# Substitutions in a minibinder against a YdhG-like protein

The target is a YdhG-like domain-containing protein from Actinomycetes.

Target sequence: MTIKTLDEHLETIPNADNRARMVDVLDWVSCKFPELEPRIAWNQPMSTHHGTYIIGFSAASKHMAMAPERATMIRFEQIMRERGTDFGKMFARQPWNKPFDYELLDTFIQHQLAEKQDISPFWRPQS

Starting minibinder: QSAMEKLVRFLRESGAKDGFTAMEKLDEAIKNGRMIVTDKELDEIIHMMQTLGPEELFAEALRRQ

Co-folded model of the target and the binder:
Amino acid sequence: MTIKTLDEHLETIPNADNRARMVDVLDWVSCKFPELEPRIAWNQPMSTHHGTYIIGFSAASKHMAMAPERATMIRFEQIMRERGTDFGKMFARQPWNKPFDYELLDTFIQHQLAEKQDISPFWRPQS
Amino acid sequence: QSAMEKLVRFLRESGAKDGFTAMEKLDEAIKNGRMIVTDKELDEIIHMMQTLGPEELFAEALRRQ
């Protein structure tokens, strides 16, 4: 199934409060970082900058998640541990029943913008 | 067992209905030790996801069974 709009993605989130949380987070990103271009890719909302991937979001039954790329997850691993963030190799999870960690989101986006300011590929080059 | 073979097995066993849902389930499985990968294998899996995209990756996994 191909999802092409934010409204289509939001329809996949059955709980209305969780849908509102996703909208709130995406609006926050647009307000704080107006230079980012929101889009739907891989059936998920994401934010890009001049054609490069900055961060993507997903939703599950108990949490939403943000994915700033592996290198950024590595860079802030210690901070996530100190904050008690539920994270894996590629995703930082934000339970619906707890406040969203906007400071961590801000940190991810600023780092992604700084690290990707001089590159053209959608994904960070491997090396 | 190659990184592609590990990924294909995981996708078949996960019950995921689309490729991006499978990516978060994969992340959780690695975190919880249900899927064991080296750092090199993880890099290869990430590269495959980025190159193919979730929909094509899921289709490729089904073709390789």

All structures here are computed rather than measured, so every effect on binding is a prediction.

## Trial 1: Asp27Ile and Leu42Arg

With Asp27Ile and Leu42Arg, the modeled complex seems far more loosely bound. In the starting binder, Asp27 on helix 2 forms a salt bridge with target Arg93 and hydrogen bonds to the backbone of target Lys89 and Met90. Isoleucine can do neither. Binder Leu42, on helix 3, rests against target Lys89, where arginine would bring like charges together. The variant cannot be placed reliably on the target, so both explanations are inferences. The starting design remains the incumbent, the best so far and the basis for the next trial.

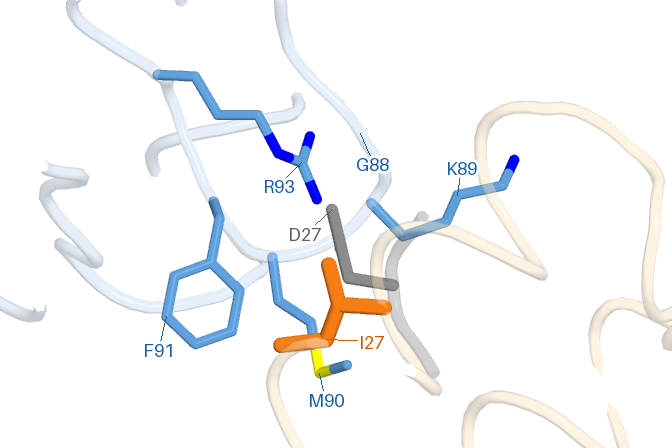
Asp27Ile overlaid on the earlier pose near target Lys89, Met90 and Arg93, with the old side chain gray, the new one orange and target residues blue. Dashes in these pictures mark polar contacts in a single prediction; a bond that most other predictions lack is treated as absent in the text.

## Trial 2: Glu28Tyr and Gly53Leu

It seems that Glu28Tyr and Gly53Leu, when placed in the incumbent, are inconsequential for predicted binding. Binder Glu28 only grazes target Arg93, as the binder's loop residue Gly53 does target Trp42. The larger replacements pack against those same partners, but the added contact brings no evident benefit, and neither is kept.

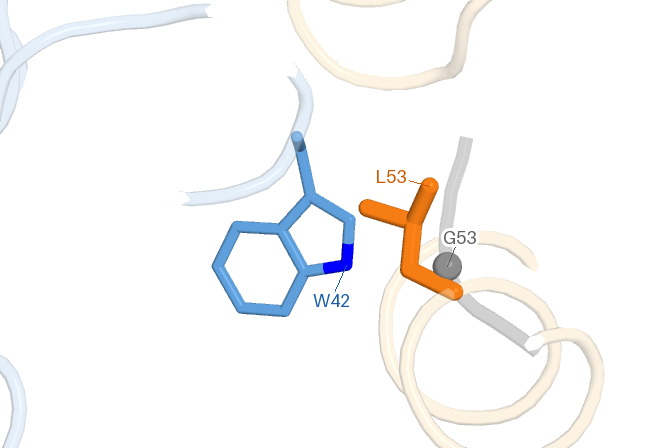
Gly53Leu beside target Trp42.

## Trial 3: Glu24Met and Gln50His

Predicted affinity after Glu24Met and Gln50His is improved. On helix 2, binder Glu24 hydrogen bonds to target Ser58 and His63 and pairs with target Arg93. Methionine gives up these polar interactions and lies against target Ser58 and Phe91. On helix 3, histidine preserves the glutamine's contact with target Trp123.

Burying a carboxylate costs favorable interactions with water, so a nonpolar side chain may suit the surroundings of target Phe91 better, although the histidine could also contribute. Both substitutions enter the incumbent.

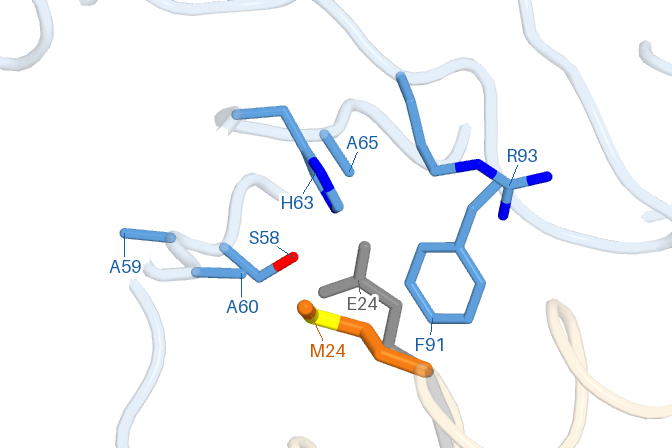
Glu24Met among target Ser58, His63, Phe91 and Arg93.

## Trial 4: Asp27Asn and Leu42Pro

Per the model, Asp27Asn with Leu42Pro probably lowers affinity greatly. No dependable binding geometry emerges. Asparagine resembles aspartate in shape but lacks the charge to pair with target Arg93, while proline may distort binder helix 3 where it meets target Lys89. Either could explain the loss, and the incumbent stands.

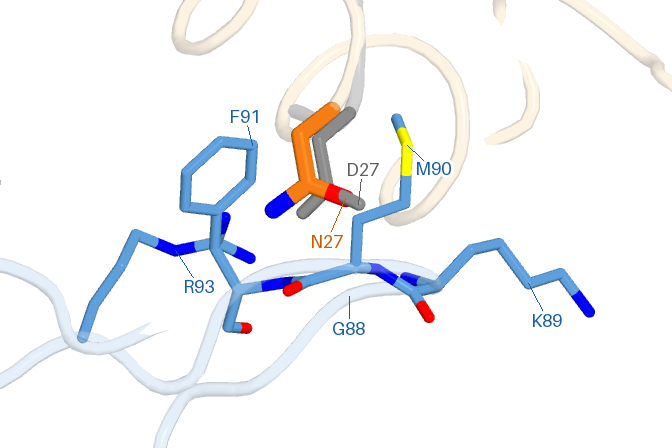
Asp27Asn overlaid on the earlier pose, near target Gly88 through Phe91 and Arg93.

## Trial 5: Asp27Ile and Ile30Tyr

With Asp27Ile and Ile30Tyr, the predicted complex seems much looser, and the binder's placement is uncertain. Binder Leu42 is intact this time, which strengthens the suspicion that losing the aspartate's polar contacts matters. However, binder Ile30 sits against target Lys89, and a bulky tyrosine might fit poorly there. The pair is discarded.

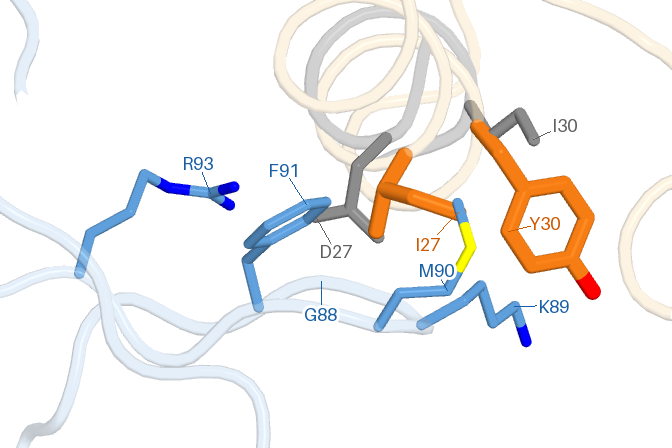
Asp27Ile and Ile30Tyr overlaid on the earlier pose, near target Lys89, Met90 and Arg93.

## Trial 6: Met24Ala and Lys31Glu

Placed in the incumbent, Met24Ala and Lys31Glu seem unfavorable to predicted binding. Alanine still touches target Phe91 but no longer reaches target Ser58. Farther along helix 2, glutamate removes the lysine's repulsion with target Arg93, yet also forfeits its salt bridge with target Asp86 and makes only glancing contacts. Reduced packing and the lost charge pair are both plausible causes. Neither substitution is retained.

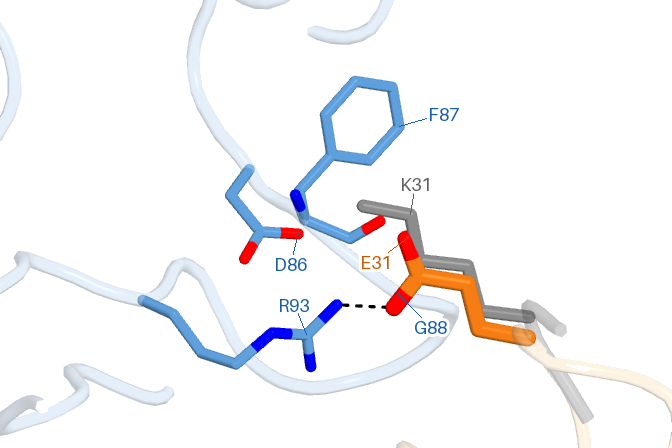
Lys31Glu near target Asp86, Phe87, Gly88 and Arg93.

## Trial 7: Asp18Asn and Phe20Trp

Computed affinity after Asp18Asn and Phe20Trp is improved. Binder Phe20, on helix 2, contacts target Gln44, Ser58 and Phe91. Tryptophan extends this packing to target Trp42 and Tyr53 and hydrogen bonds to target Ser58. Its broad ring and NH group appear well matched to a partly aromatic, partly polar surface.

In the preceding binder loop, Asp18 has no lasting contact, whereas asparagine brushes target Asn43 and Gln44. The contacts point toward the tryptophan, but the trial does not separate the two effects. Both substitutions are carried forward.

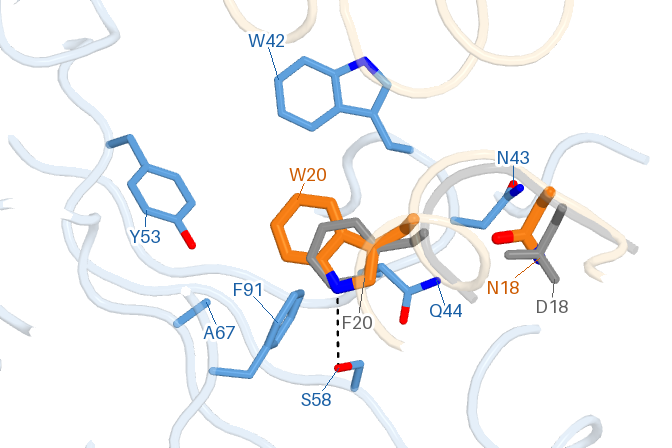
Phe20Trp and Asp18Asn with target Trp42, Asn43, Gln44, Tyr53, Ser58 and Phe91.

## Trial 8: Asp43Glu and Ile46Glu

According to the model, Asp43Glu with Ile46Glu probably leaves affinity about the same. On helix 3, binder Ile46 lies against target Arg70, Met90 and Gln126. Glutamate there loses the methionine contact but forms a salt bridge with the arginine, and both new residues hydrogen bond with target Gln126. The polar gains may merely offset the lost nonpolar packing. The incumbent is unchanged.

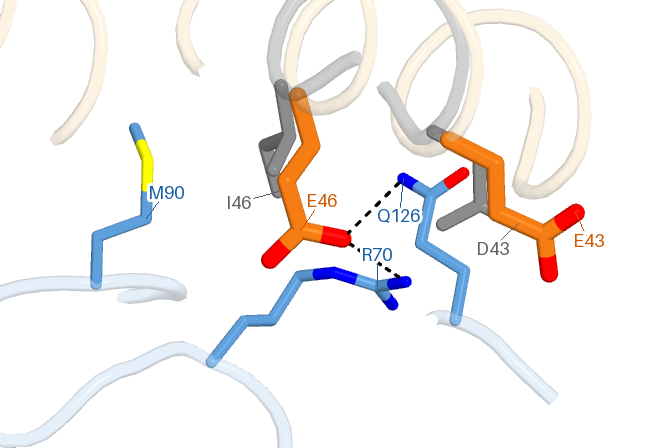
Ile46Glu and Asp43Glu near target Arg70, Met90 and Gln126.

## Trial 9: Gly19Pro and Asp39Glu

With Gly19Pro and Asp39Glu, the modeled complex seems more tightly bound. Binder Gly19 has no persistent partner, whereas proline rests on target Trp42 and may stiffen the start of helix 2. On helix 3, binder Asp39 only skims target Lys89, while the longer glutamate forms a salt bridge with target Arg70.

Elsewhere, binder Asn18 gains a hydrogen bond to the backbone of target Trp42, and binder Trp20 adds contacts with target Met46 and Gly56, though binder Met24 and Glu55 lose some packing. The substitutions join the incumbent together, their separate contributions unknown.

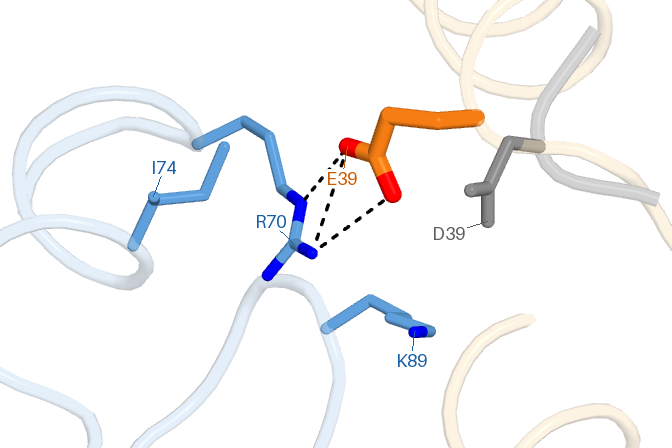
Asp39Glu with target Arg70, Ile74 and Lys89.

## Trial 10: Glu28Asp and Glu55Pro

It seems that Glu28Asp and Glu55Pro are unfavorable to predicted binding. Aspartate turns a marginal contact with target Arg93 into a salt bridge, but binder Asn18 and Lys31 lose their hydrogen bonds to the target backbone. Binder position 55 has no stable contact before or after, so any effect of this helix 4 proline is presumably indirect. The pair is dropped.

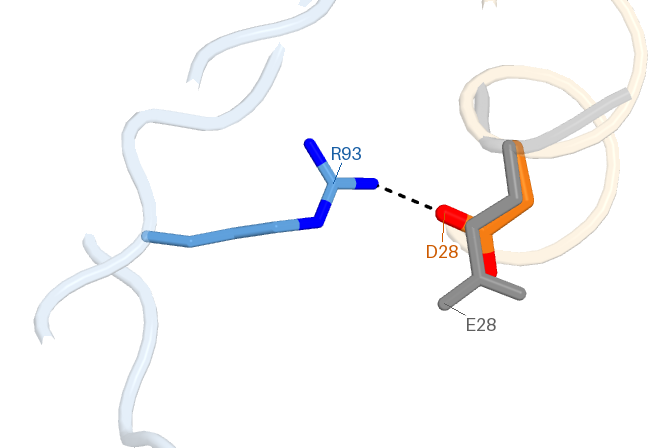
Glu28Asp beside target Arg93.

## Trial 11: Asp27Ile and His47Glu

Predicted affinity after Asp27Ile and His47Glu is sharply reduced, and the model finds no convincing arrangement of the complex. Isoleucine again removes the carboxylate that engages target Arg93 and the nearby backbone. Replacing binder His47 may also disturb the contact between helix 3 and target Gln126. The incumbent keeps both original residues.

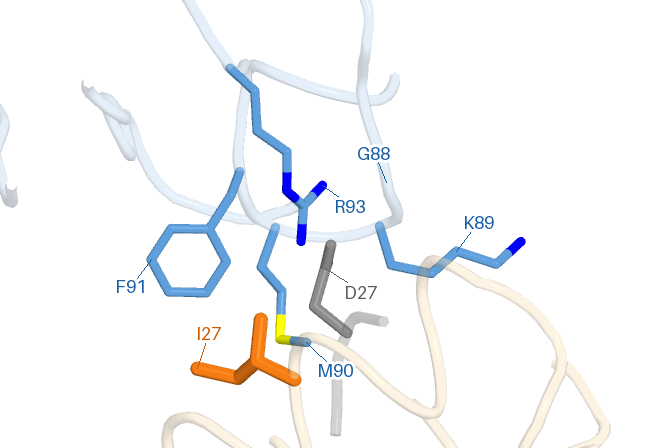
Asp27Ile superimposed on the earlier pose, with target Gly88 through Phe91 and Arg93.

## Trial 12: Gln1Glu and Phe58Tyr

Per the model, Gln1Glu and Phe58Tyr probably do not alter affinity appreciably. These positions, at the binder's N terminus and in helix 4, make no sustained target contact in either form, which fits the result. Binder Leu42 loses its contact with target Met90 at no apparent cost. Neither substitution is adopted.

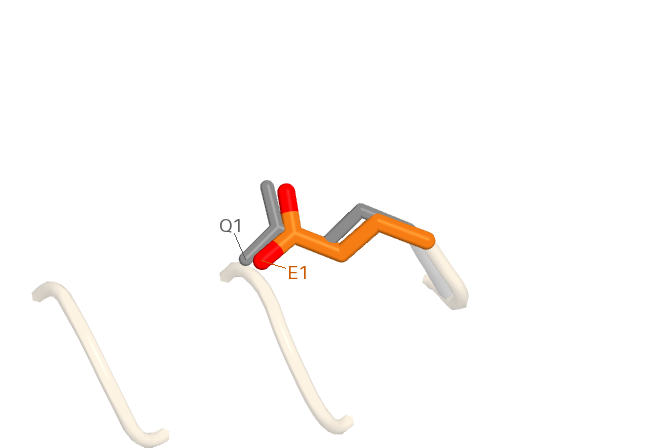
Gln1Glu, with no target residue close enough to be drawn.

## Trial 13: Asp27His and Glu44Pro

With Asp27His and Glu44Pro, the computed complex seems far more loosely bound and has no trustworthy pose. Histidine is bulkier than aspartate and offers target Arg93 no negative charge. Binder Glu44 scarcely reaches target Gln126, but proline within helix 3 could disrupt the backbone that supports neighboring interface residues. Both are set aside.

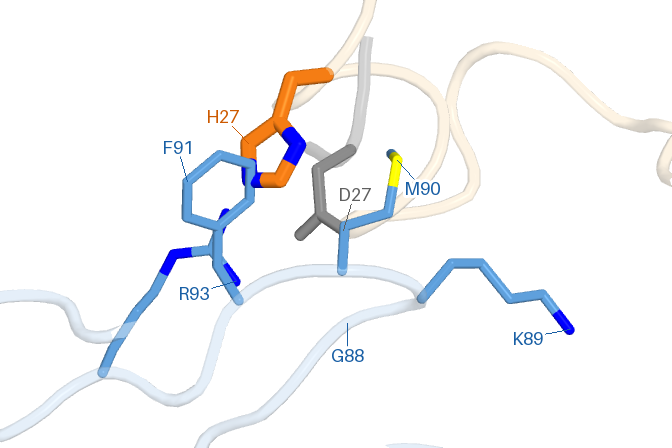
Asp27His overlaid on the earlier pose, near target Lys89, Met90, Phe91 and Arg93.

## Trial 14: Glu39Ile and His50Met

In the incumbent, Glu39Ile and His50Met seem strongly unfavorable to modeled binding. Isoleucine abolishes the salt bridge with target Arg70. Methionine keeps the histidine's contacts with target Trp42 and Trp123 and adds a backbone hydrogen bond with the latter.

The lost charge pair is therefore the likelier cause, though it is not isolated. Despite added packing around helix 2, helix 3 also loses the contacts of binder Leu42 with target Met90 and binder Asp43 with target Ser127. The incumbent stands.

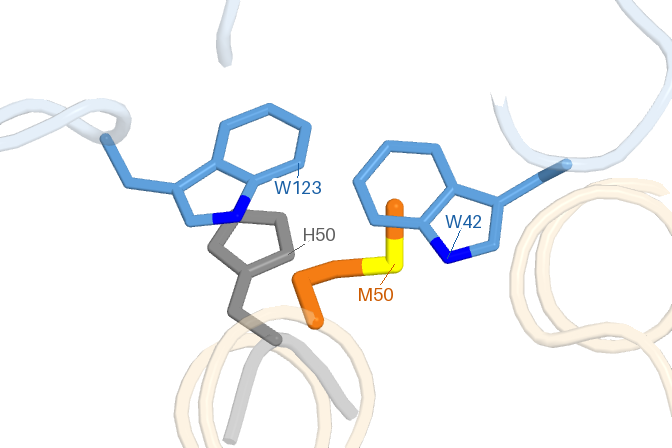
His50Met with target Trp42 and Trp123.

## Trial 15: Met24Arg and Ile46Tyr

Expected affinity after Met24Arg and Ile46Tyr is greatly reduced. Binder Met24 now lies against target Ala65 and Phe91. Arginine retains only the latter contact and brings a charge to a nonpolar patch near target Arg93. Tyrosine preserves the isoleucine's packing and hydrogen bonds to the backbone of target Arg70.

Binder Asp43 gains a salt bridge with that arginine, but it and binder Asn18 lose hydrogen bonds to the target backbone, suggesting that the larger residues shift the fit. Neither is kept.

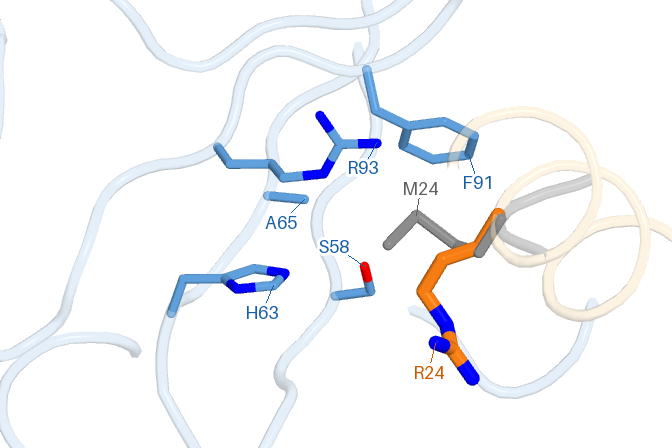
Met24Arg among target Ser58, His63, Ala65, Phe91 and Arg93.

## Trial 16: Met23Arg and Glu39Lys

The model indicates that Met23Arg with Glu39Lys probably lowers affinity severely. Binder Met23 on helix 2 nestles against target Met90 and Phe91, an unpromising place for a charge, and lysine would turn the attraction to target Arg70 into repulsion. Without a reliable pose, these remain inferences. The incumbent is retained.

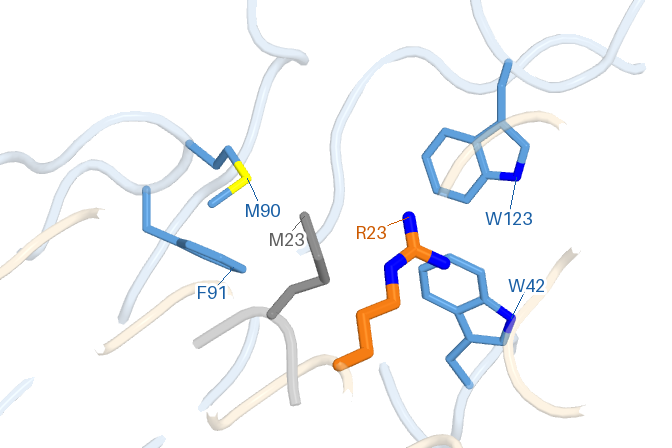
Met23Arg overlaid on the earlier pose, near target Trp42, Met90, Phe91 and Trp123.

## The final design

The best design carries Asp18Asn, Gly19Pro, Phe20Trp, Glu24Met, Asp39Glu and Gln50His. It is predicted to bind far better than the starting design, and its interface is modeled with confidence.

Final sequence: QSAMEKLVRFLRESGAKNPWTAMMKLDEAIKNGRMIVTEKELDEIIHMMHTLGPEELFAEALRRQ

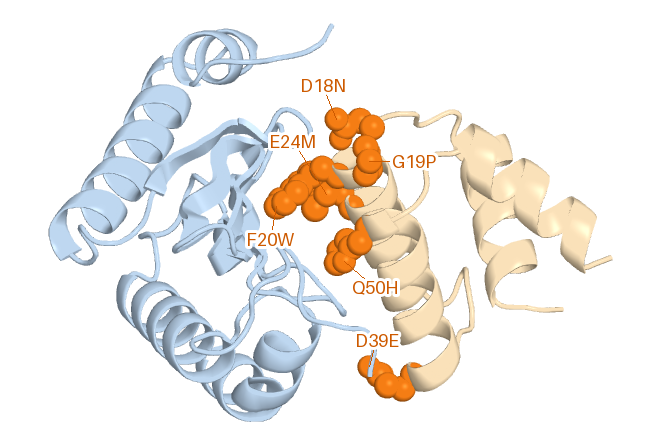
The final complex, with the target pale blue, the binder pale orange and side chains that differ from the start as orange spheres.

## What this target wants from a binder

On binder helix 2, the predictions favor a nonpolar cluster around target Phe91: tryptophan at position 20, which also hydrogen bonds to target Ser58, and methionines at 23 and 24. Binder Asn18 and Pro19 engage target Trp42. Binder Asp27 appears to be the polar anchor, gripping target Arg93 and the backbone of target Lys89 and Met90, while binder Lys31 pairs with target Asp86.

On helix 3, they favor glutamate at 39 opposite target Arg70. Aliphatic residues at 42 and 46 cover target Met90, although glutamate at 46 is tolerated alongside Asp43Glu. Histidine at 50 meets target Trp42 and Trp123.

Because every trial pairs two substitutions, these individual preferences are inferred. The predictions argue most consistently against replacing binder Asp27. They also discourage arginine at binder positions 23 and 24, loss of the negative charge at 39, charge reversal at 31, and proline within helix 3. Extra contacts alone, even salt bridges, do not ensure better predicted binding.